# A nanobody against a DUF4177 protein, side chain by side chain

Our target is a DUF4177 domain-containing protein from Fibrobacterota: MQKWEYLLIIAEKYGKGIFGHVLPKEASWKVHFVNGENLKNWTDVTLYNYLNKIGEQGWEVTTMTTHTIIRTGSLPVEHMYLTAKRPKP

Our starting binder is this nanobody: QVQLVESGGGLVQTGGSLRLSCAASGRISSLFGMGWFRQAPGKEREFVSSINLVSGSTFYANSVKGRFTISRDNAKNTVYLQMNSLKAEDTAVYYCAATDSPKYDWDDPSSYDYWGQGTQVTVSS

The site has a largely helical stretch, from target Asp44 to Gln57, beside a loop running from Glu37 to Asn41, with Leu7 and Val34 contributed by strands. The nanobody's CDR1 lies along target Lys53 and Gln57, CDR2 sits near Asp44, and CDR3 reaches from the helix across to the loop. Numbering is sequential along each chain and follows no antibody scheme.

Every structure and outcome here is computed, and none is confirmed by experiment. We compare each variant with the baseline, meaning the best design up to that point.

## CDR3 and the target loop

We begin with p.Phe59Val/p.Asp105Asn. In CDR2, Phe59 rests against target Asn41, and in CDR3, Asp105 lies against target Lys40. In predicted binding, the advantage goes to the baseline.

The variant cannot be placed reliably on the target, so we have no new contacts to read. Losing an aromatic surface could matter, as could losing a negative charge beside a lysine, but we cannot separate the two.

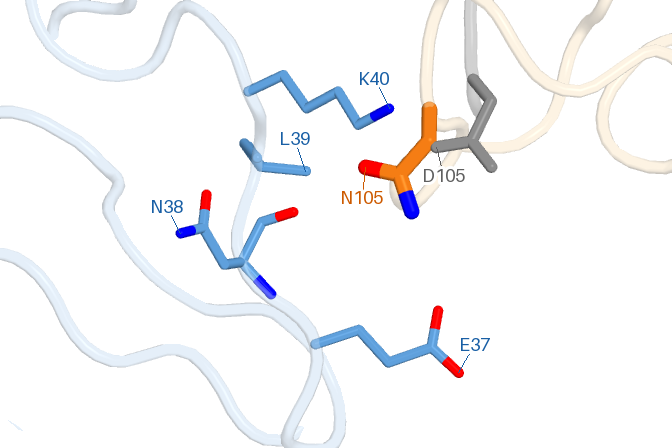
Here is p.Asp105Asn near target Glu37 to Lys40, with the old side chain gray, the new one orange and target residues blue. Here and below, any dashes link polar atoms that lie close in one sampled model; the text follows the consensus of the predictions, so the two can differ.

Next is p.Lys103Arg, in CDR3. The lysine touches target Val34, Glu37 and Leu39 and forms a salt bridge with Glu37. Put simply, the mutation is predicted to make this binder stick more tightly, and it enters the baseline.

Arginine keeps those contacts and adds a hydrogen bond to the backbone of target Asn38. Its broad guanidinium group probably lets it serve the carboxylate and the loop backbone at once.

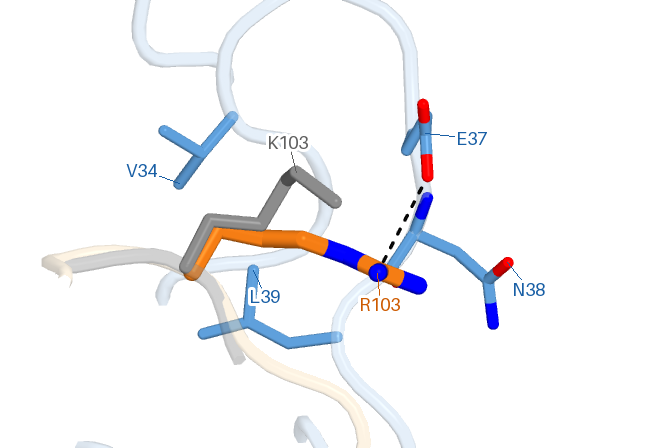
We see p.Lys103Arg with target Val34, Glu37, Asn38 and Leu39.

## The edge of CDR1, and CDR2 near Asp44

Now take p.Ile28Thr, at a CDR1 position that makes no consistent contact with the target. In silico, this variant's affinity is on par with the baseline, so Ile28 stays. Threonine does not engage the target either, which may be why the change in polarity goes unnoticed.

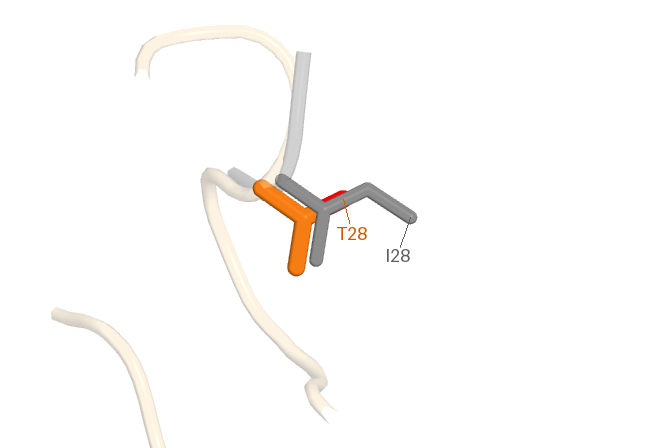
This is p.Ile28Thr, with no target residue near enough to draw.

In CDR2, p.Ser55Gly removes a small side chain that leans on target Asp44. If this mutation were made, binding would be expected to suffer, and we keep the serine. Glycine only grazes Asp44. It offers less surface and may also loosen the loop.

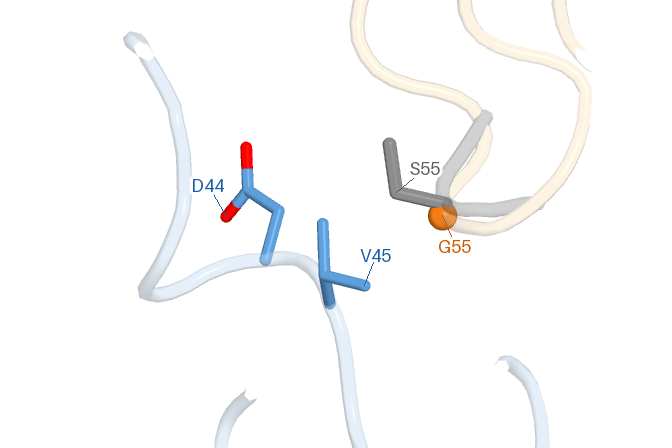
The mutation p.Ser55Gly appears beside target Asp44 and Val45.

Nearby is p.Asn52Asp, where the asparagine has no lasting contact with the target. Against the baseline, the advantage in modelled binding goes to the variant, and we carry Asp52 forward.

The aspartate itself just brushes target Asn41, but its neighbours gain contacts: binder Val54 now meets target Tyr50, and binder Ser55 meets target Val45. The benefit may therefore be indirect, through a better seating of CDR2.

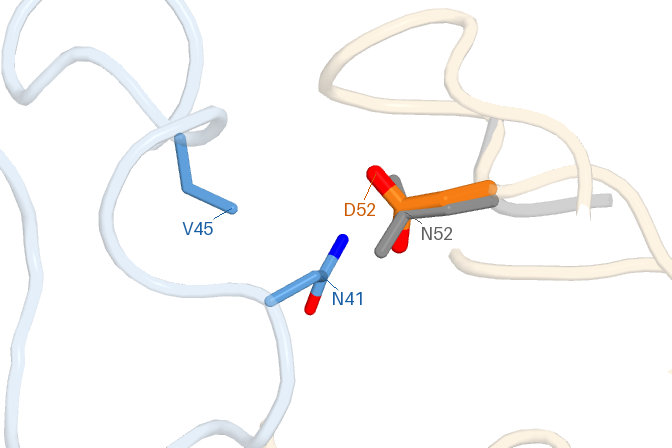
Target Asn41 and Val45 are drawn around p.Asn52Asp.

On this new baseline, p.Ser55Gly comes up again, with the serine now touching both Asp44 and Val45 of the target. Put simply, the binder is predicted to hold less tightly, so Ser55 remains.

Glycine retains only a faint contact with Asp44. Elsewhere, binder Ser29 reaches target Glu56, while binder Asp105 leaves target Lys40. The same result in both backgrounds suggests that the serine's small footprint is useful.

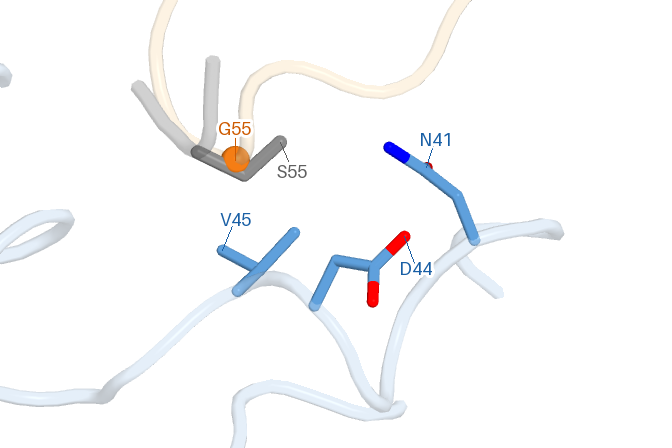
Here p.Ser55Gly is shown with target Asn41, Asp44 and Val45.

## CDR1 along the helix

Consider p.Leu31Arg. Leu31 hydrogen-bonds to target Lys53 through its backbone. In silico, affinity falls far below the baseline, and the mutation is dropped.

No trustworthy arrangement of the complex emerges, so contacts cannot explain the loss. A long, positive side chain may be unwelcome near Lys53, or it may disturb the shape of CDR1.

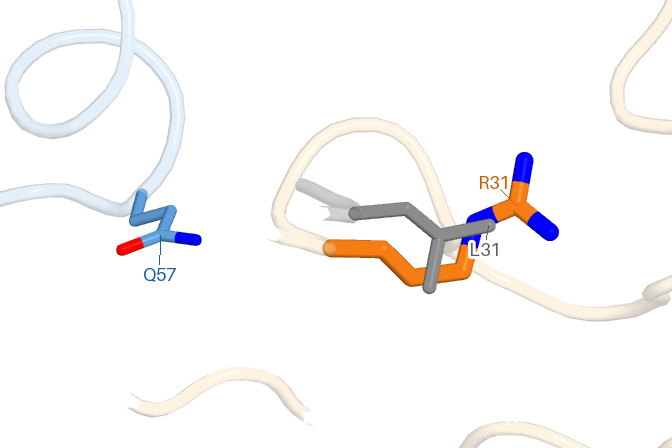
This view shows p.Leu31Arg and target Gln57.

The pair p.Ser30Asp/p.Ser55Gly spans CDR1 and CDR2. Ser30 rests against target Gln57 and bonds to it through the binder's backbone, while Ser55 touches target Asp44 and Val45. If both mutations were made, we would expect weaker binding, and neither is kept.

Asp30 preserves the serine's contacts, whereas Gly55 again hardly reaches Asp44. The glycine alone is already unfavourable, so it could account for the result, leaving the effect of Asp30 unknown.

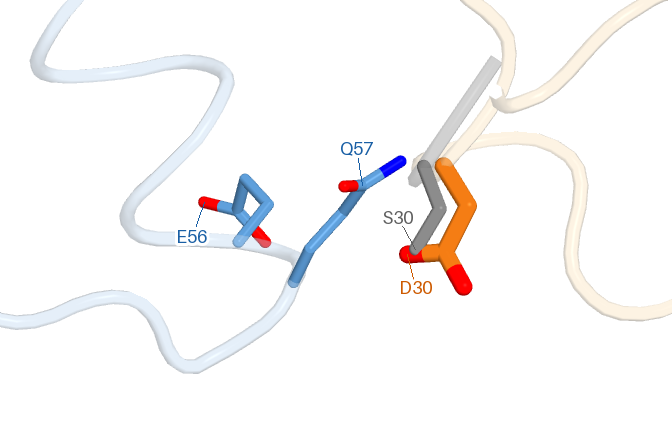
We see p.Ser30Asp alongside target Glu56 and Gln57.

With p.Ser30Trp/p.Asp113Arg, the same serine against target Gln57 changes along with a CDR3 aspartate that has no regular target partner. In predicted binding, the variant has the advantage, and both mutations join the baseline.

Trp30 keeps the Gln57 contacts and adds a hydrogen bond to the backbone of target Glu56. Arg113 still finds no partner. The new bond is a plausible explanation, but the charge reversal could act indirectly, and no variant isolates either mutation.

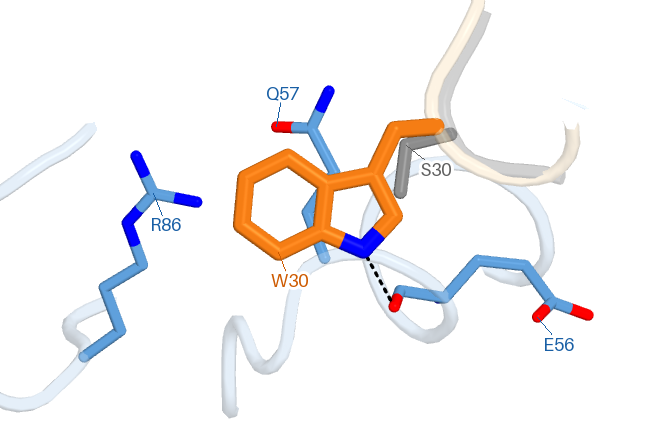
Target Glu56, Gln57 and Arg86 accompany p.Ser30Trp.

## Across the helical face, strands and loop

Now consider p.Phe32Tyr/p.Arg103Leu. In CDR1, Phe32 nestles among target Tyr50, Lys53 and Ile54. Arg103 lies over target Val34 and Leu39, pairs with Glu37 and bonds to the Asn38 backbone. Put simply, this binder is predicted to stick far less tightly, and the baseline stands.

Its position on the target is too uncertain to interpret. Leucine cannot make the arginine's polar bonds, and tyrosine may push a hydroxyl into a largely nonpolar patch. Either or both could be responsible.

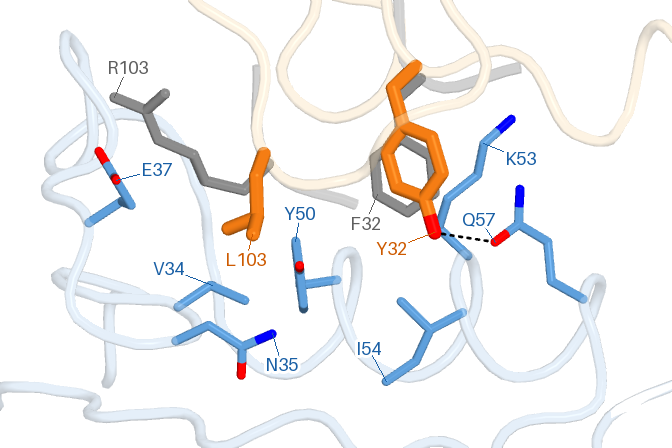
Here p.Phe32Tyr/p.Arg103Leu is drawn with target residues including Val34, Glu37, Tyr50, Lys53 and Ile54.

Back in CDR2, p.Ser55His puts a ring where serine touches target Asp44 and Val45. In silico, affinity declines steeply relative to the baseline, so serine stays.

Histidine touches the same residues, but binder Val54 loses target Tyr50. That alone hardly explains so large a drop, though the ring may be crowding the loop. Taken with the glycine variants, this suggests that position 55 needs a side chain, and a small one.

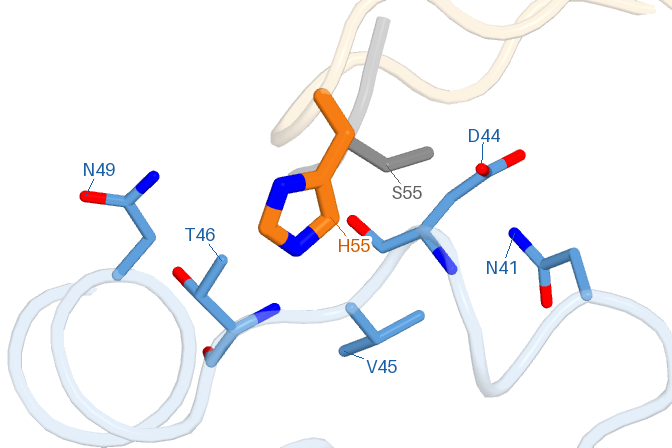
The view of p.Ser55His includes target Asn41, Asp44, Val45, Thr46 and Asn49.

In CDR3, p.Pro102Ala/p.Arg103Thr changes adjacent residues. Pro102 touches target Leu7 and bonds through its backbone to Tyr50, while Arg103 holds the salt bridge to Glu37. If these mutations were made, binding would be expected to weaken, and we leave them behind.

Ala102 touches Tyr50 but loses the bond and the Leu7 contact. Thr103 lies against Glu37, Asn38 and Leu39, with a hydrogen bond to Glu37 replacing the salt bridge. Binder Asp105 gains a salt bridge to target Lys40, and binder Trp106 reaches target Asn41. In CDR1, however, Trp30 loses its hydrogen bonds and Phe32 loses target Ile54. The binder may be shifting toward the loop at the helix's expense.

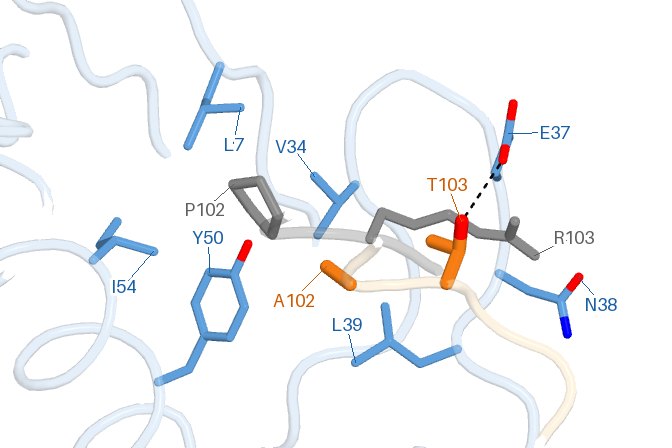
We see p.Pro102Ala/p.Arg103Thr with target residues including Leu7, Glu37, Asn38, Leu39 and Tyr50.

With p.Arg103Ser, only the arginine spanning target Val34 and Glu37 to Leu39 changes. In computed binding, the baseline has the advantage and keeps its arginine.

Serine touches only Val34, and binder Val54 loses target Tyr50. The salt bridge between binder Asp105 and target Lys40 reappears, but it apparently cannot make up for the missing reach and charge.

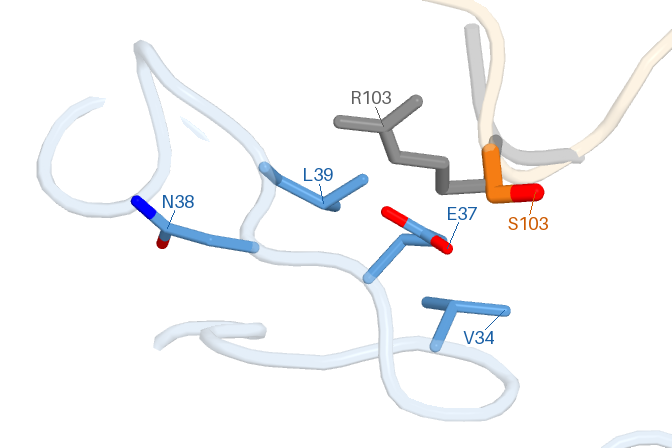
This is p.Arg103Ser beside target Val34, Glu37, Asn38 and Leu39.

## CDR1 beside Lys53

Next comes p.Ile28Val/p.Leu31Phe. In the current baseline, Ile28 skims target Lys53, and Leu31 bonds to that lysine through its own backbone. Put simply, the binder is predicted to stick about as before, so the baseline is unchanged.

Val28 makes no persistent contact, and Phe31 keeps the backbone bond. Compared with the arginine variant, this suggests that position 31 accepts a swap between hydrophobic side chains more readily than a positive charge.

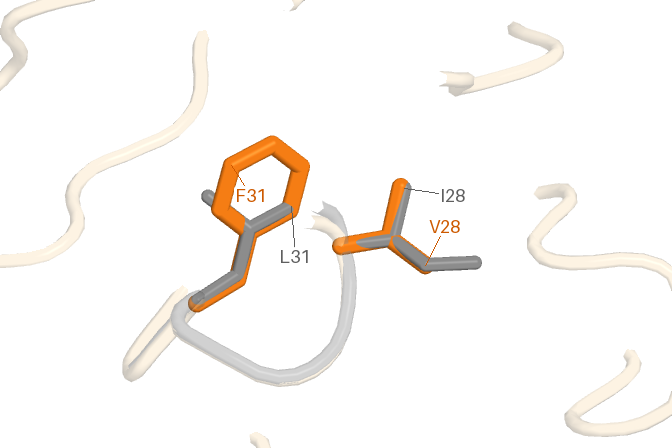
Here is p.Ile28Val/p.Leu31Phe, with no target residue within drawing distance.

## CDR3 at Lys40 and Leu7

The mutation p.Asp105His replaces the aspartate lying against target Lys40. In silico, affinity declines relative to the baseline, and Asp105 stays.

Histidine instead hydrogen-bonds to target Glu37. Binder Arg103 loses its bond to the target's Asn38 backbone, and binder Val54 loses target Tyr50. The histidine may be intruding on the arginine's arrangement, while also removing a negative charge near Lys40.

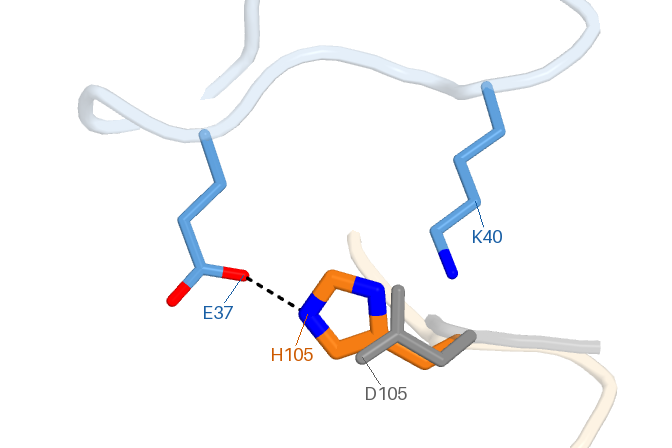
Target Glu37 and Lys40 are shown with p.Asp105His.

With p.Pro102Ser, we change the proline that rests on target Leu7 and bonds through its backbone to Tyr50. If this mutation were made, binding would be compromised, according to the prediction, so proline remains.

Serine keeps the backbone bond but loses Leu7, and binder Val54 again parts from target Tyr50. Proline's ring probably supplies both nonpolar surface and stiffness, a reading that also fits the variant containing Ala102.

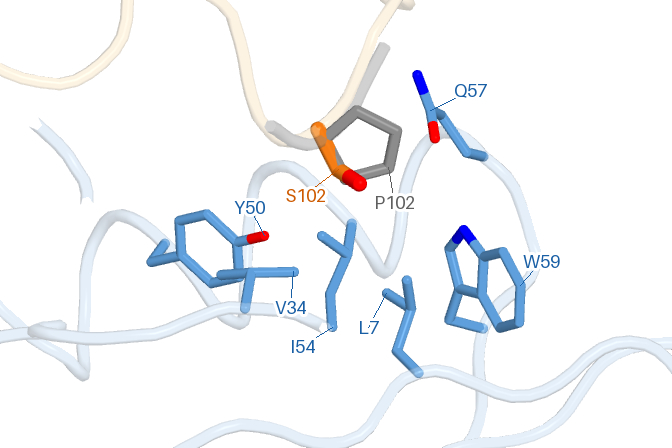
We see p.Pro102Ser among target Leu7, Val34, Tyr50, Ile54, Gln57 and Trp59.

## The whole interface

The best design overall carries p.Ser30Trp/p.Asn52Asp/p.Lys103Arg/p.Asp113Arg. Its predicted binding is far better than the starting nanobody's, and its interface is modelled with confidence.

Its sequence is: QVQLVESGGGLVQTGGSLRLSCAASGRISWLFGMGWFRQAPGKEREFVSSIDLVSGSTFYANSVKGRFTISRDNAKNTVYLQMNSLKAEDTAVYYCAATDSPRYDWDDPSSYRYWGQGTQVTVSS

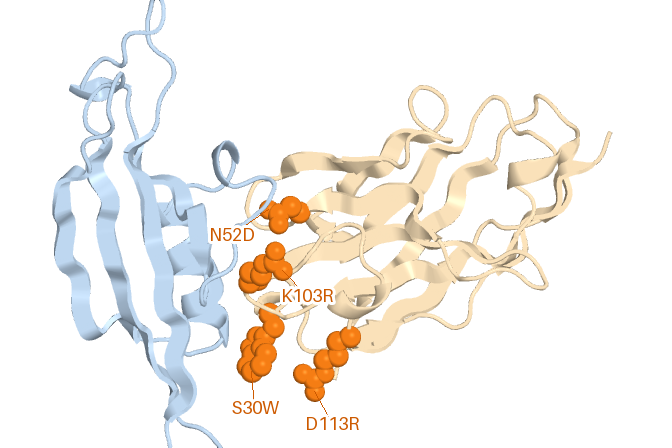
The whole complex shows the target in pale blue, the binder in pale orange and the side chains that differ from the start as orange spheres.

So what does this target want? In CDR3, the predictions favor arginine at 103, covering target Val34 and Leu39 while engaging Glu37 and the Asn38 backbone. They favor proline at 102 against target Leu7, and aspartate at 105 near target Lys40, which binder Trp106 and Asp107 also contact.

In CDR2, they favor aspartate at 52 and a small serine at 55, seated against target Asp44 and Val45. Along the helix, the preferred design keeps CDR1's backbone bonds to target Lys53 and Gln57, a hydrophobic residue at 31 and Phe32 against the helical face. It also has Trp30, supported only in combination with Arg113. Position 28 appears tolerant of the modest changes tried.

The predictions argue against glycine or histidine at 55, arginine at 31, serine at 102, histidine at 105, and shorter, uncharged side chains at 103.